# Design review: a minibinder against transmembrane protein 254

The starting design was a 71-residue minibinder, an opening loop followed by two helices, set against a largely helical face of transmembrane protein 254 from Filarioidea.

Target sequence: MNDFFKSPHLMWWILVPVALLINFMTWYDAHWFGQFGVSGKFLELLGVRFPSFFIATNLFALIAHLGESMYSLKLCNLLRISRNNTLKWMLQTFILGYPSLRILLSRNVMSRHR

Starting design: FFEEEFDSDAELLSMLSRGFSAIVDAVAEADEESGGSGDFKVLVSAVTRAAISFFAEAFREMDEKVEELEQ

Here is the predicted structure of the unmutated complex.
């Protein structure tokens, strides 16, 4: 059994949740950004003028993270990772998306490349 | 690790471009299906189908790349 669990760099734990929050808020309440200067007013404009686009980007992000989490489950099964670490991988990949998934991919590719 | 991603910069840019195009196309398809009404249910349905299709293909491409390296 080749069991392991590893987290990506701390930068991803900050960048991904912040980007998701910005994307969500641009759809949910774009006017909230209007108080944050020129950059915030630009986001407010985009969310007010193009609401269908931001609905679509939120759905794409959600489906991407769900898909990547499910793919991580597939990889964990192929690598015979323990049940507890499989749950950790699925949760981490759902939160972070590709930065988490690529760690699993790198281990598999590295093993096969030899 | 970042060097590995830099080596596939063209692939990353292609994925981002295809993702952006898929989003724009899904919104346009929803507008056609609703007859311009902006129906929320039509929009969500069209975008969900497009997203599932896009990411299913992305994961198939990932699987193919992995299999090519396995020989």
């Amino acid at each position: 059994m080749n069991d392991f669990f590893k987290s990506p760099h701390l930068m991803w734990w900050i960048l991904v949740p912040v980007a998701l929050l910005i994307n969500f808020m641009t759809w949910y309440d774009a006017h909230w950004f209007g108080q944050f200067g020129v950059s915030g007013k630009f986001l407010e404009l985009l969310g007010v003028r193009f609401p269908s686009f931001f609905i679509a980007t939120n759905l794409f992000a959600l489906i991407a993270h769900l898909g990547e989490s499910m793919y991580s489950l597939k990889l964990c099964n192929l690598l015979r990772i323990s049940r507890n670490n499989t749950l950790k991988w699925m949760l981490q990949t759902f939160i972070l998306g590709y930065p988490s998934l690529r760690i699993l991919l790198s281990r598999n590719v590295m093993s096969r490349h030899r | 690790f970042f060097e590995e991603e830099f080596d596939s910069d063209a692939e990353l840019l292609s994925m981002l471009s295809r993702g952006f195009s898929a989003i724009v196309d899904a919104v346009a398809e929803a507008d056609e299906e609703s007859g311009g009404s902006g129906d929320f249910k039509v929009l969500v349905s069209a975008v969900t189908r497009a997203a599932i299709s896009f990411f299913a293909e992305a994961f198939r491409e990932m699987d193919e790349k992995v299999e090519e390296l396995e020989q």

The binder's first helix rested on target Phe53 and Phe60. Its second ran along target Ile55, Leu59, Phe60 and Ile63, past Tyr71, to Val109 and Arg112, while the opening loop reached target Met11 and Arg102. All structures and binding changes here were computed predictions, not measurements.

## Round 1: G19L and A22F

The predicted effect of G19L with A22F on binding was strongly unfavorable. In the first helix, binder Ala22 had rested on target Phe60, with Gly19 grazing that ring. The variant could not be placed reliably. Crowding was plausible, but neither mutation could be blamed separately.

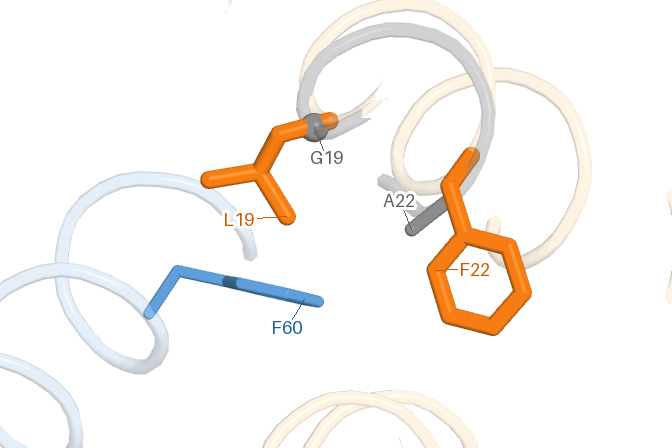
G19L and A22F beside target Phe60, with old side chains gray, new ones orange and target residues blue. In every panel, a dashed line is a polar contact in that particular model; a bond that most other predictions lack is treated as absent in the text.

## Round 2: F55N

With F55N, predicted binding rose, making this the baseline. In the second helix, binder Phe55 had leaned on target Phe60 and Ala64; asparagine instead hydrogen-bonded to the backbone of target Ile63. Binder Ser8 and Glu11 also gained hydrogen bonds to target Arg102 and Tyr98, respectively, though some packing elsewhere was lost. The smaller amide may have let the binder settle differently.

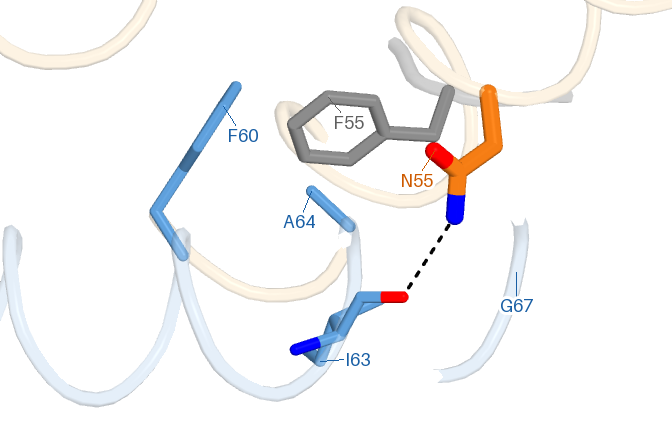
F55N with target Phe60, Ile63, Ala64 and Gly67.

## Round 3: A51I and F54S

The prediction placed A51I with F54S far below the baseline. Binder Ala51 and Phe54 had both met target Phe60 from the second helix, the alanine also touching Ile63. No dependable pose emerged, so added bulk and lost aromatic surface both remained possible causes.

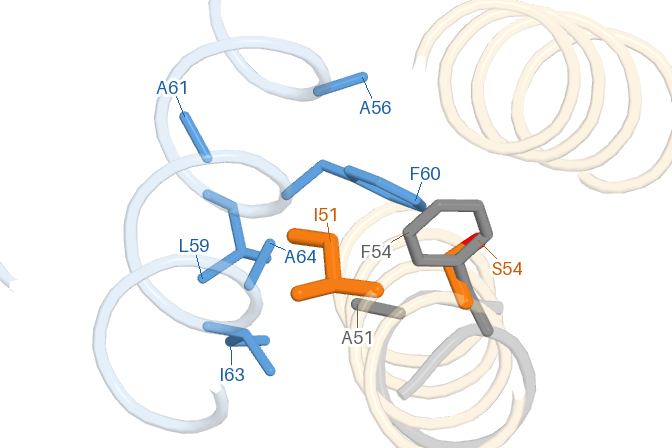
A51I and F54S laid onto the earlier pose, near target Phe60 and Ile63.

## Round 4: V44W

V44W had a strongly unfavorable computed effect. Binder Val44, in the second helix, had sat against target Leu59, and the variant's placement was uncertain. The indole was probably too large for this site.

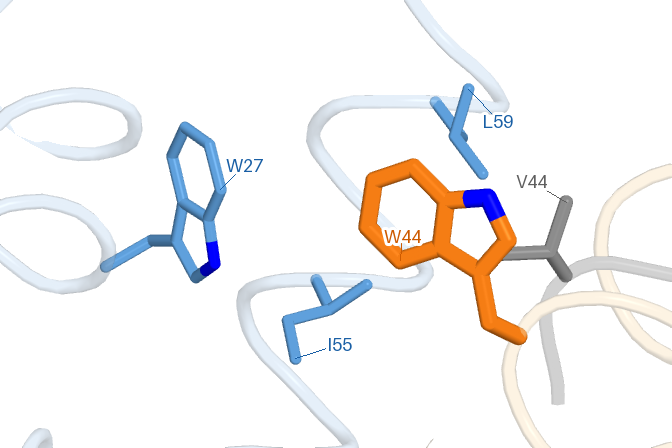
V44W with target Trp27, Ile55 and Leu59.

## Round 5: M62L and D63E

Modelled binding dropped with M62L and D63E. Binder Met62 had reached target Tyr71, Tyr98, Leu101 and Leu105; leucine kept only Leu105. Binder Glu63 preserved the aspartate's salt bridge to target Lys74 but lost its hydrogen bonding to Tyr71. Either withdrawal from that tyrosine could have mattered.

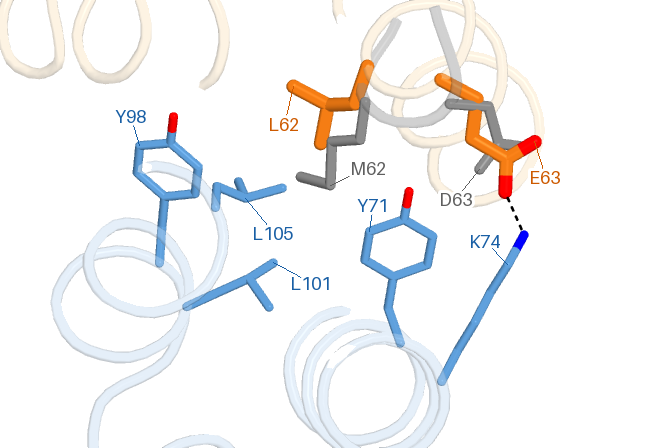
M62L and D63E among target Tyr71, Lys74, Tyr98, Leu101 and Leu105.

## Round 6: E70A

E70A was predicted to surpass the baseline and was carried forward. Binder Glu70, at the end of the second helix, had no stable contact by this stage. Alanine nestled against target Arg112, and binder Phe59 regained target Glu68. A methyl group may have allowed a closer approach.

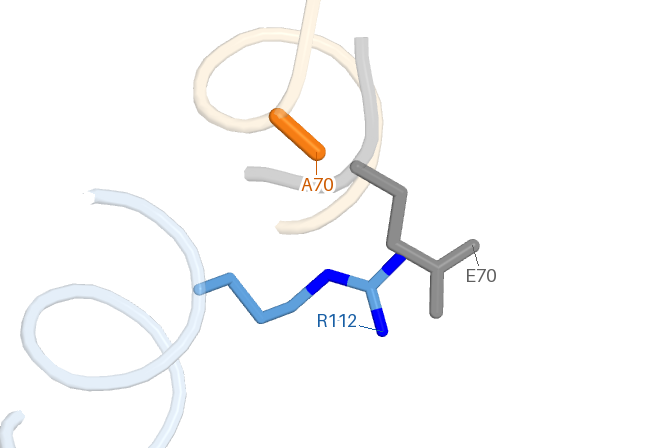
E70A beside target Arg112.

## Round 7: A50W

The expected effect of A50W on binding was severely adverse. Binder Ala50 had only brushed target Phe60, and tryptophan left no trustworthy pose. That light contact apparently did not mean there was room for a large ring.

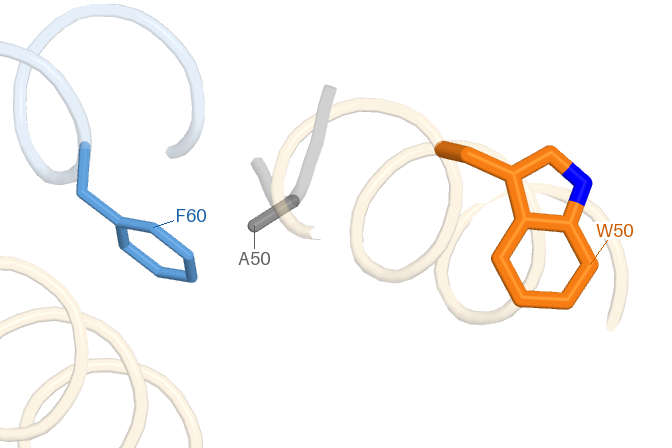
A50W laid onto the earlier pose, beside target Phe60.

## Round 8: E5F

Predicted binding fell with E5F. In the baseline, binder Glu5 lay against target His9, whereas phenylalanine found no lasting partner, and binder Phe59 lost target Glu68. The loop seemed to have gained hydrophobic surface without burying it against the target.

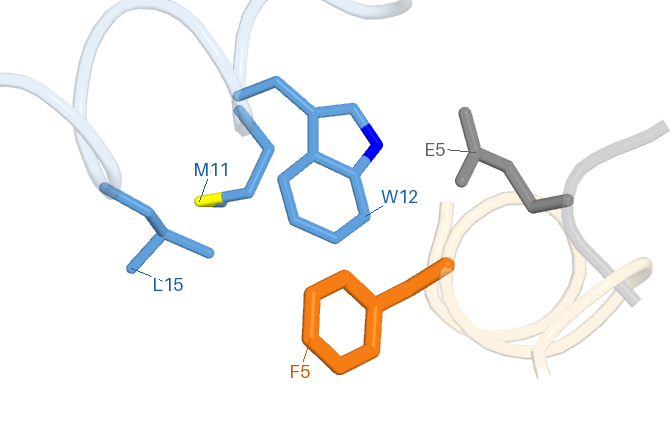
E5F near target Met11, Trp12 and Leu15, with the old binder laid onto the new pose.

## Round 9: V47L

V47L ranked far below the baseline in the prediction. Leucine met the same target residues as binder Val47, namely Ala56, Leu59 and Phe60, so the contacts did not explain the loss. Its extra length may have strained a close fit between helices.

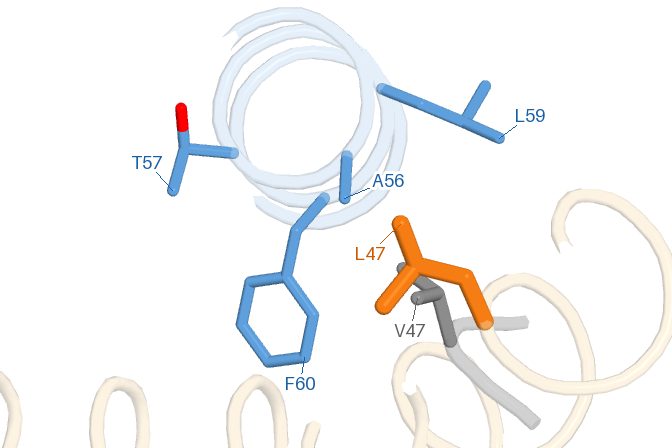
V47L with target Ala56, Thr57, Leu59 and Phe60.

## Round 10: D7L

The computed effect of D7L was strongly favorable, and it joined the baseline. Binder Asp7 had lacked a steady partner; leucine packed against target Tyr98 and formed a backbone hydrogen bond with it. Binder Phe6 gained target Leu105 and Val109, and binder Val66 also reached Val109, although binder Ser8 lost its bond to target Arg102. A nonpolar side chain probably helped seat the loop.

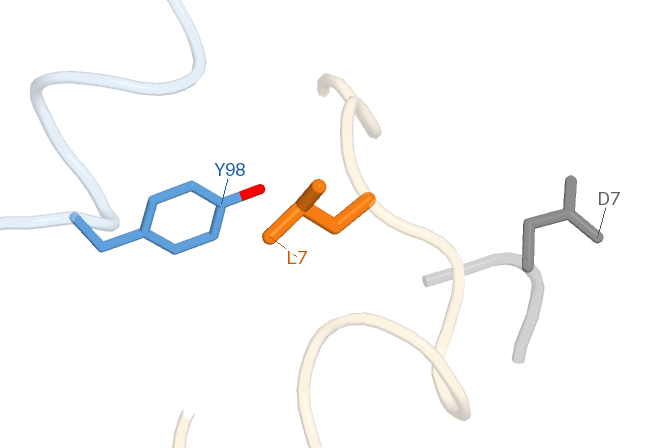
D7L beside target Tyr98, with the old binder laid onto the new pose.

## Round 11: E5N and V47L

Given E5N and V47L, modelled binding dropped steeply. Binder Glu5 had skimmed target Ser106, while asparagine lay against Arg102. Binder Leu47 lost the valine's contact with target Phe60, and binder Leu43 left target Ser52. Round 9 made V47L the likelier cause.

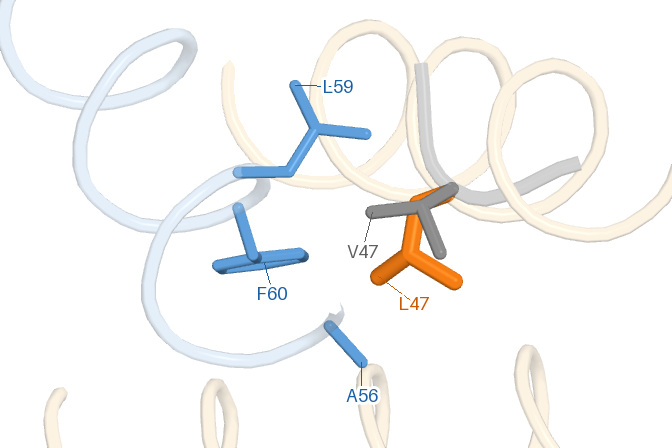
V47L with target Ala56, Leu59 and Phe60.

## Round 12: A51I

A51I alone was predicted to fall far short of the baseline. Isoleucine kept the alanine's contacts with target Phe60 and Ile63 and added Leu59, but binder Ala22 and Val47 both lost Phe60. The branched side chain appeared to wedge its neighbors off that ring.

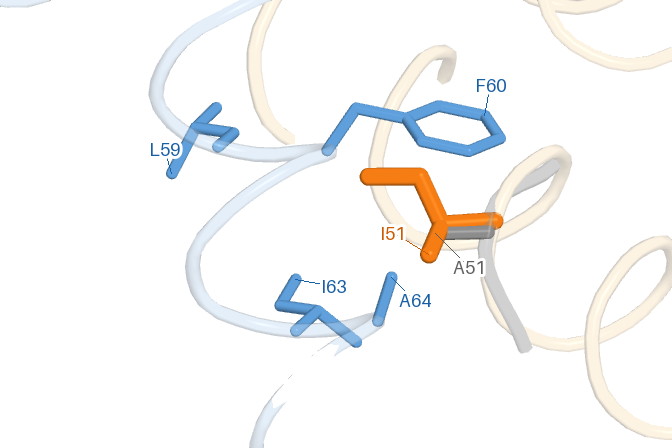
A51I among target Leu59, Phe60, Ile63 and Ala64.

## Round 13: L69M

L69M had essentially no predicted effect and was not kept. Near the binder's C-terminus, leucine and methionine both touched target Val109, suggesting some tolerance in hydrophobic shape.

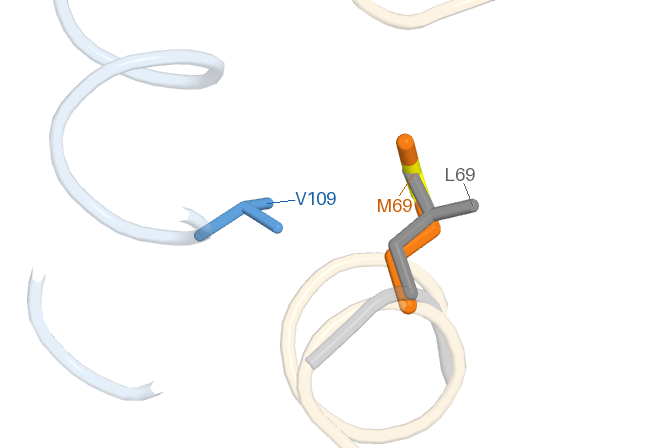
L69M beside target Val109.

## Round 14: A70F

Expected binding fell sharply with A70F. Phenylalanine gave up the alanine's packing on target Arg112 and merely grazed His113, while binder Phe6 and Val66 lost target Val109. As with glutamate, the larger residue seemed a poorer fit.

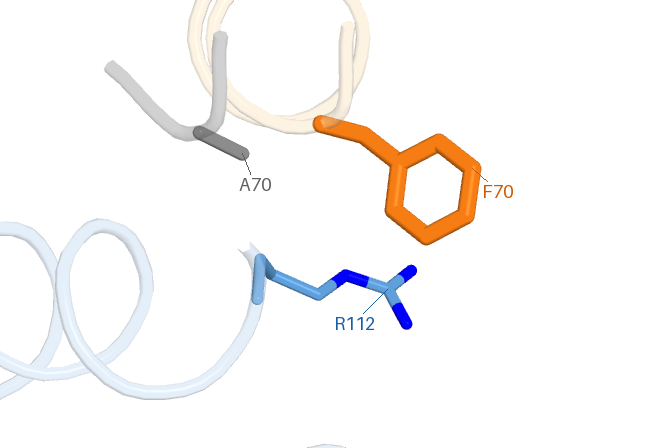
A70F near target Arg112, with the old binder laid onto the new pose.

## Round 15: F1P

The prediction put F1P about level with the baseline, which stayed unchanged. Binder Phe1 had scarcely reached target His9 and proline held no steady contact, so there was presumably little to lose.

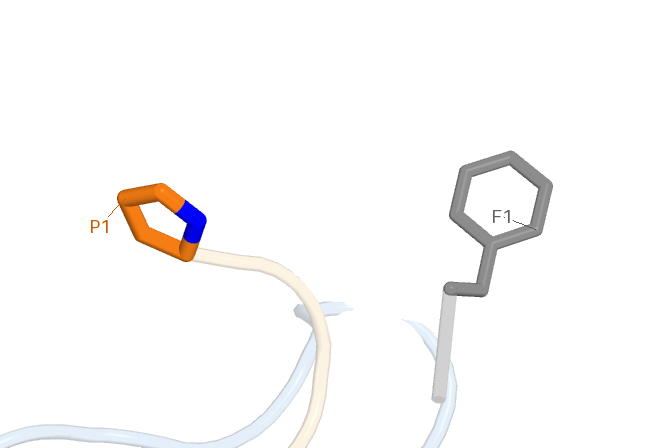
F1P with the old binder laid onto the new pose and no target residue close enough to draw.

## Round 16: F2P and F54R

The modelled effect of F2P with F54R was favorable, and both entered the baseline. Binder Phe2 had rested on target Trp12; proline instead brushed Ser106. Binder Phe1 gained packing on target Ser106 and Val109, plus a backbone hydrogen bond to the serine. Binder Arg54 retained the phenylalanine's contact with target Phe60, while binder Met62 lost target Leu101. Loop rearrangement may have helped, but neither mutation was tested alone.

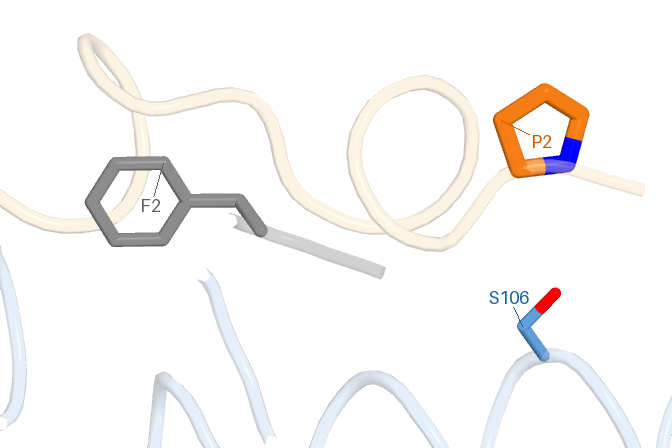
F2P near target Ser106, with the old binder laid onto the new pose.

## Round 17: V47T

Computed binding dropped sharply with V47T, and no reliable pose remained. Threonine resembles valine in shape, so the likely cost was placing a hydroxyl among nonpolar target Ala56, Leu59 and Phe60.

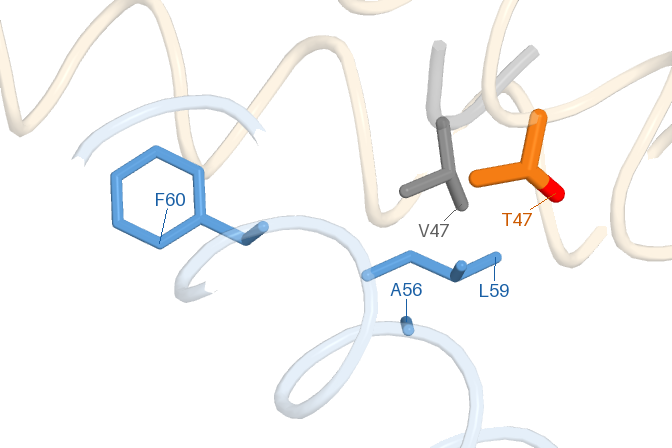
V47T with target Ala56, Leu59 and Phe60.

## Round 18: L7D

The reversion L7D landed far below the baseline in the prediction. Binder Leu7 had lain against target Tyr98 and Arg102, with a backbone hydrogen bond to the arginine. Aspartate only skimmed target Ser106, and binder Phe1 lost its hold on target Ser106 and Val109, supporting leucine's inferred role as a loop anchor.

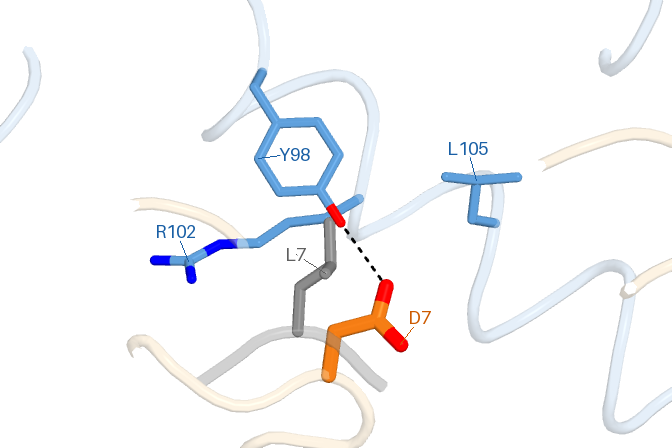
L7D with target Tyr98, Arg102 and Leu105.

## The resulting design

The best variant came from round 16 and carried F2P, D7L, F54R, F55N and E70A. It was predicted to bind far better than the start, with a confidently modelled interface.

Final design: FPEEEFLSDAELLSMLSRGFSAIVDAVAEADEESGGSGDFKVLVSAVTRAAISRNAEAFREMDEKVEELAQ

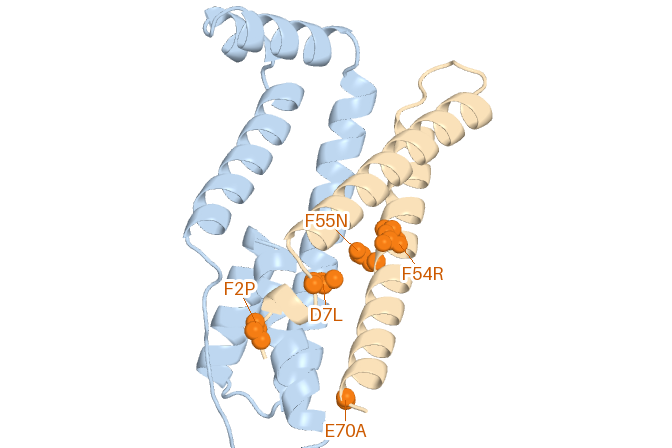
The whole final complex, with the target pale blue, the binder pale orange and side chains differing from the start as orange spheres.

## What the target wanted from a binder

Around target Leu59, Phe60 and Ile63, the predictions favored compact nonpolar residues: valine at binder positions 44 and 47 and alanine at 50 and 51. Every enlargement tried at those positions fared much worse, as did polar threonine at 47. At binder position 55, they preferred asparagine, able to bond to the target backbone, over phenylalanine.

Farther along, they favored leucine at binder position 7 against target Tyr98 and Arg102, the binder pair Met62 and Asp63 around target Tyr71 and Lys74, and alanine at binder position 70 beside target Arg112. Binder position 69 accepted leucine or methionine, and Pro2 and Arg54 were supported only as a pair. The predictions argued against phenylalanine at binder positions 5 and 70, aspartate at 7 and, most consistently, extra bulk in the close packing around target Leu59 and Phe60.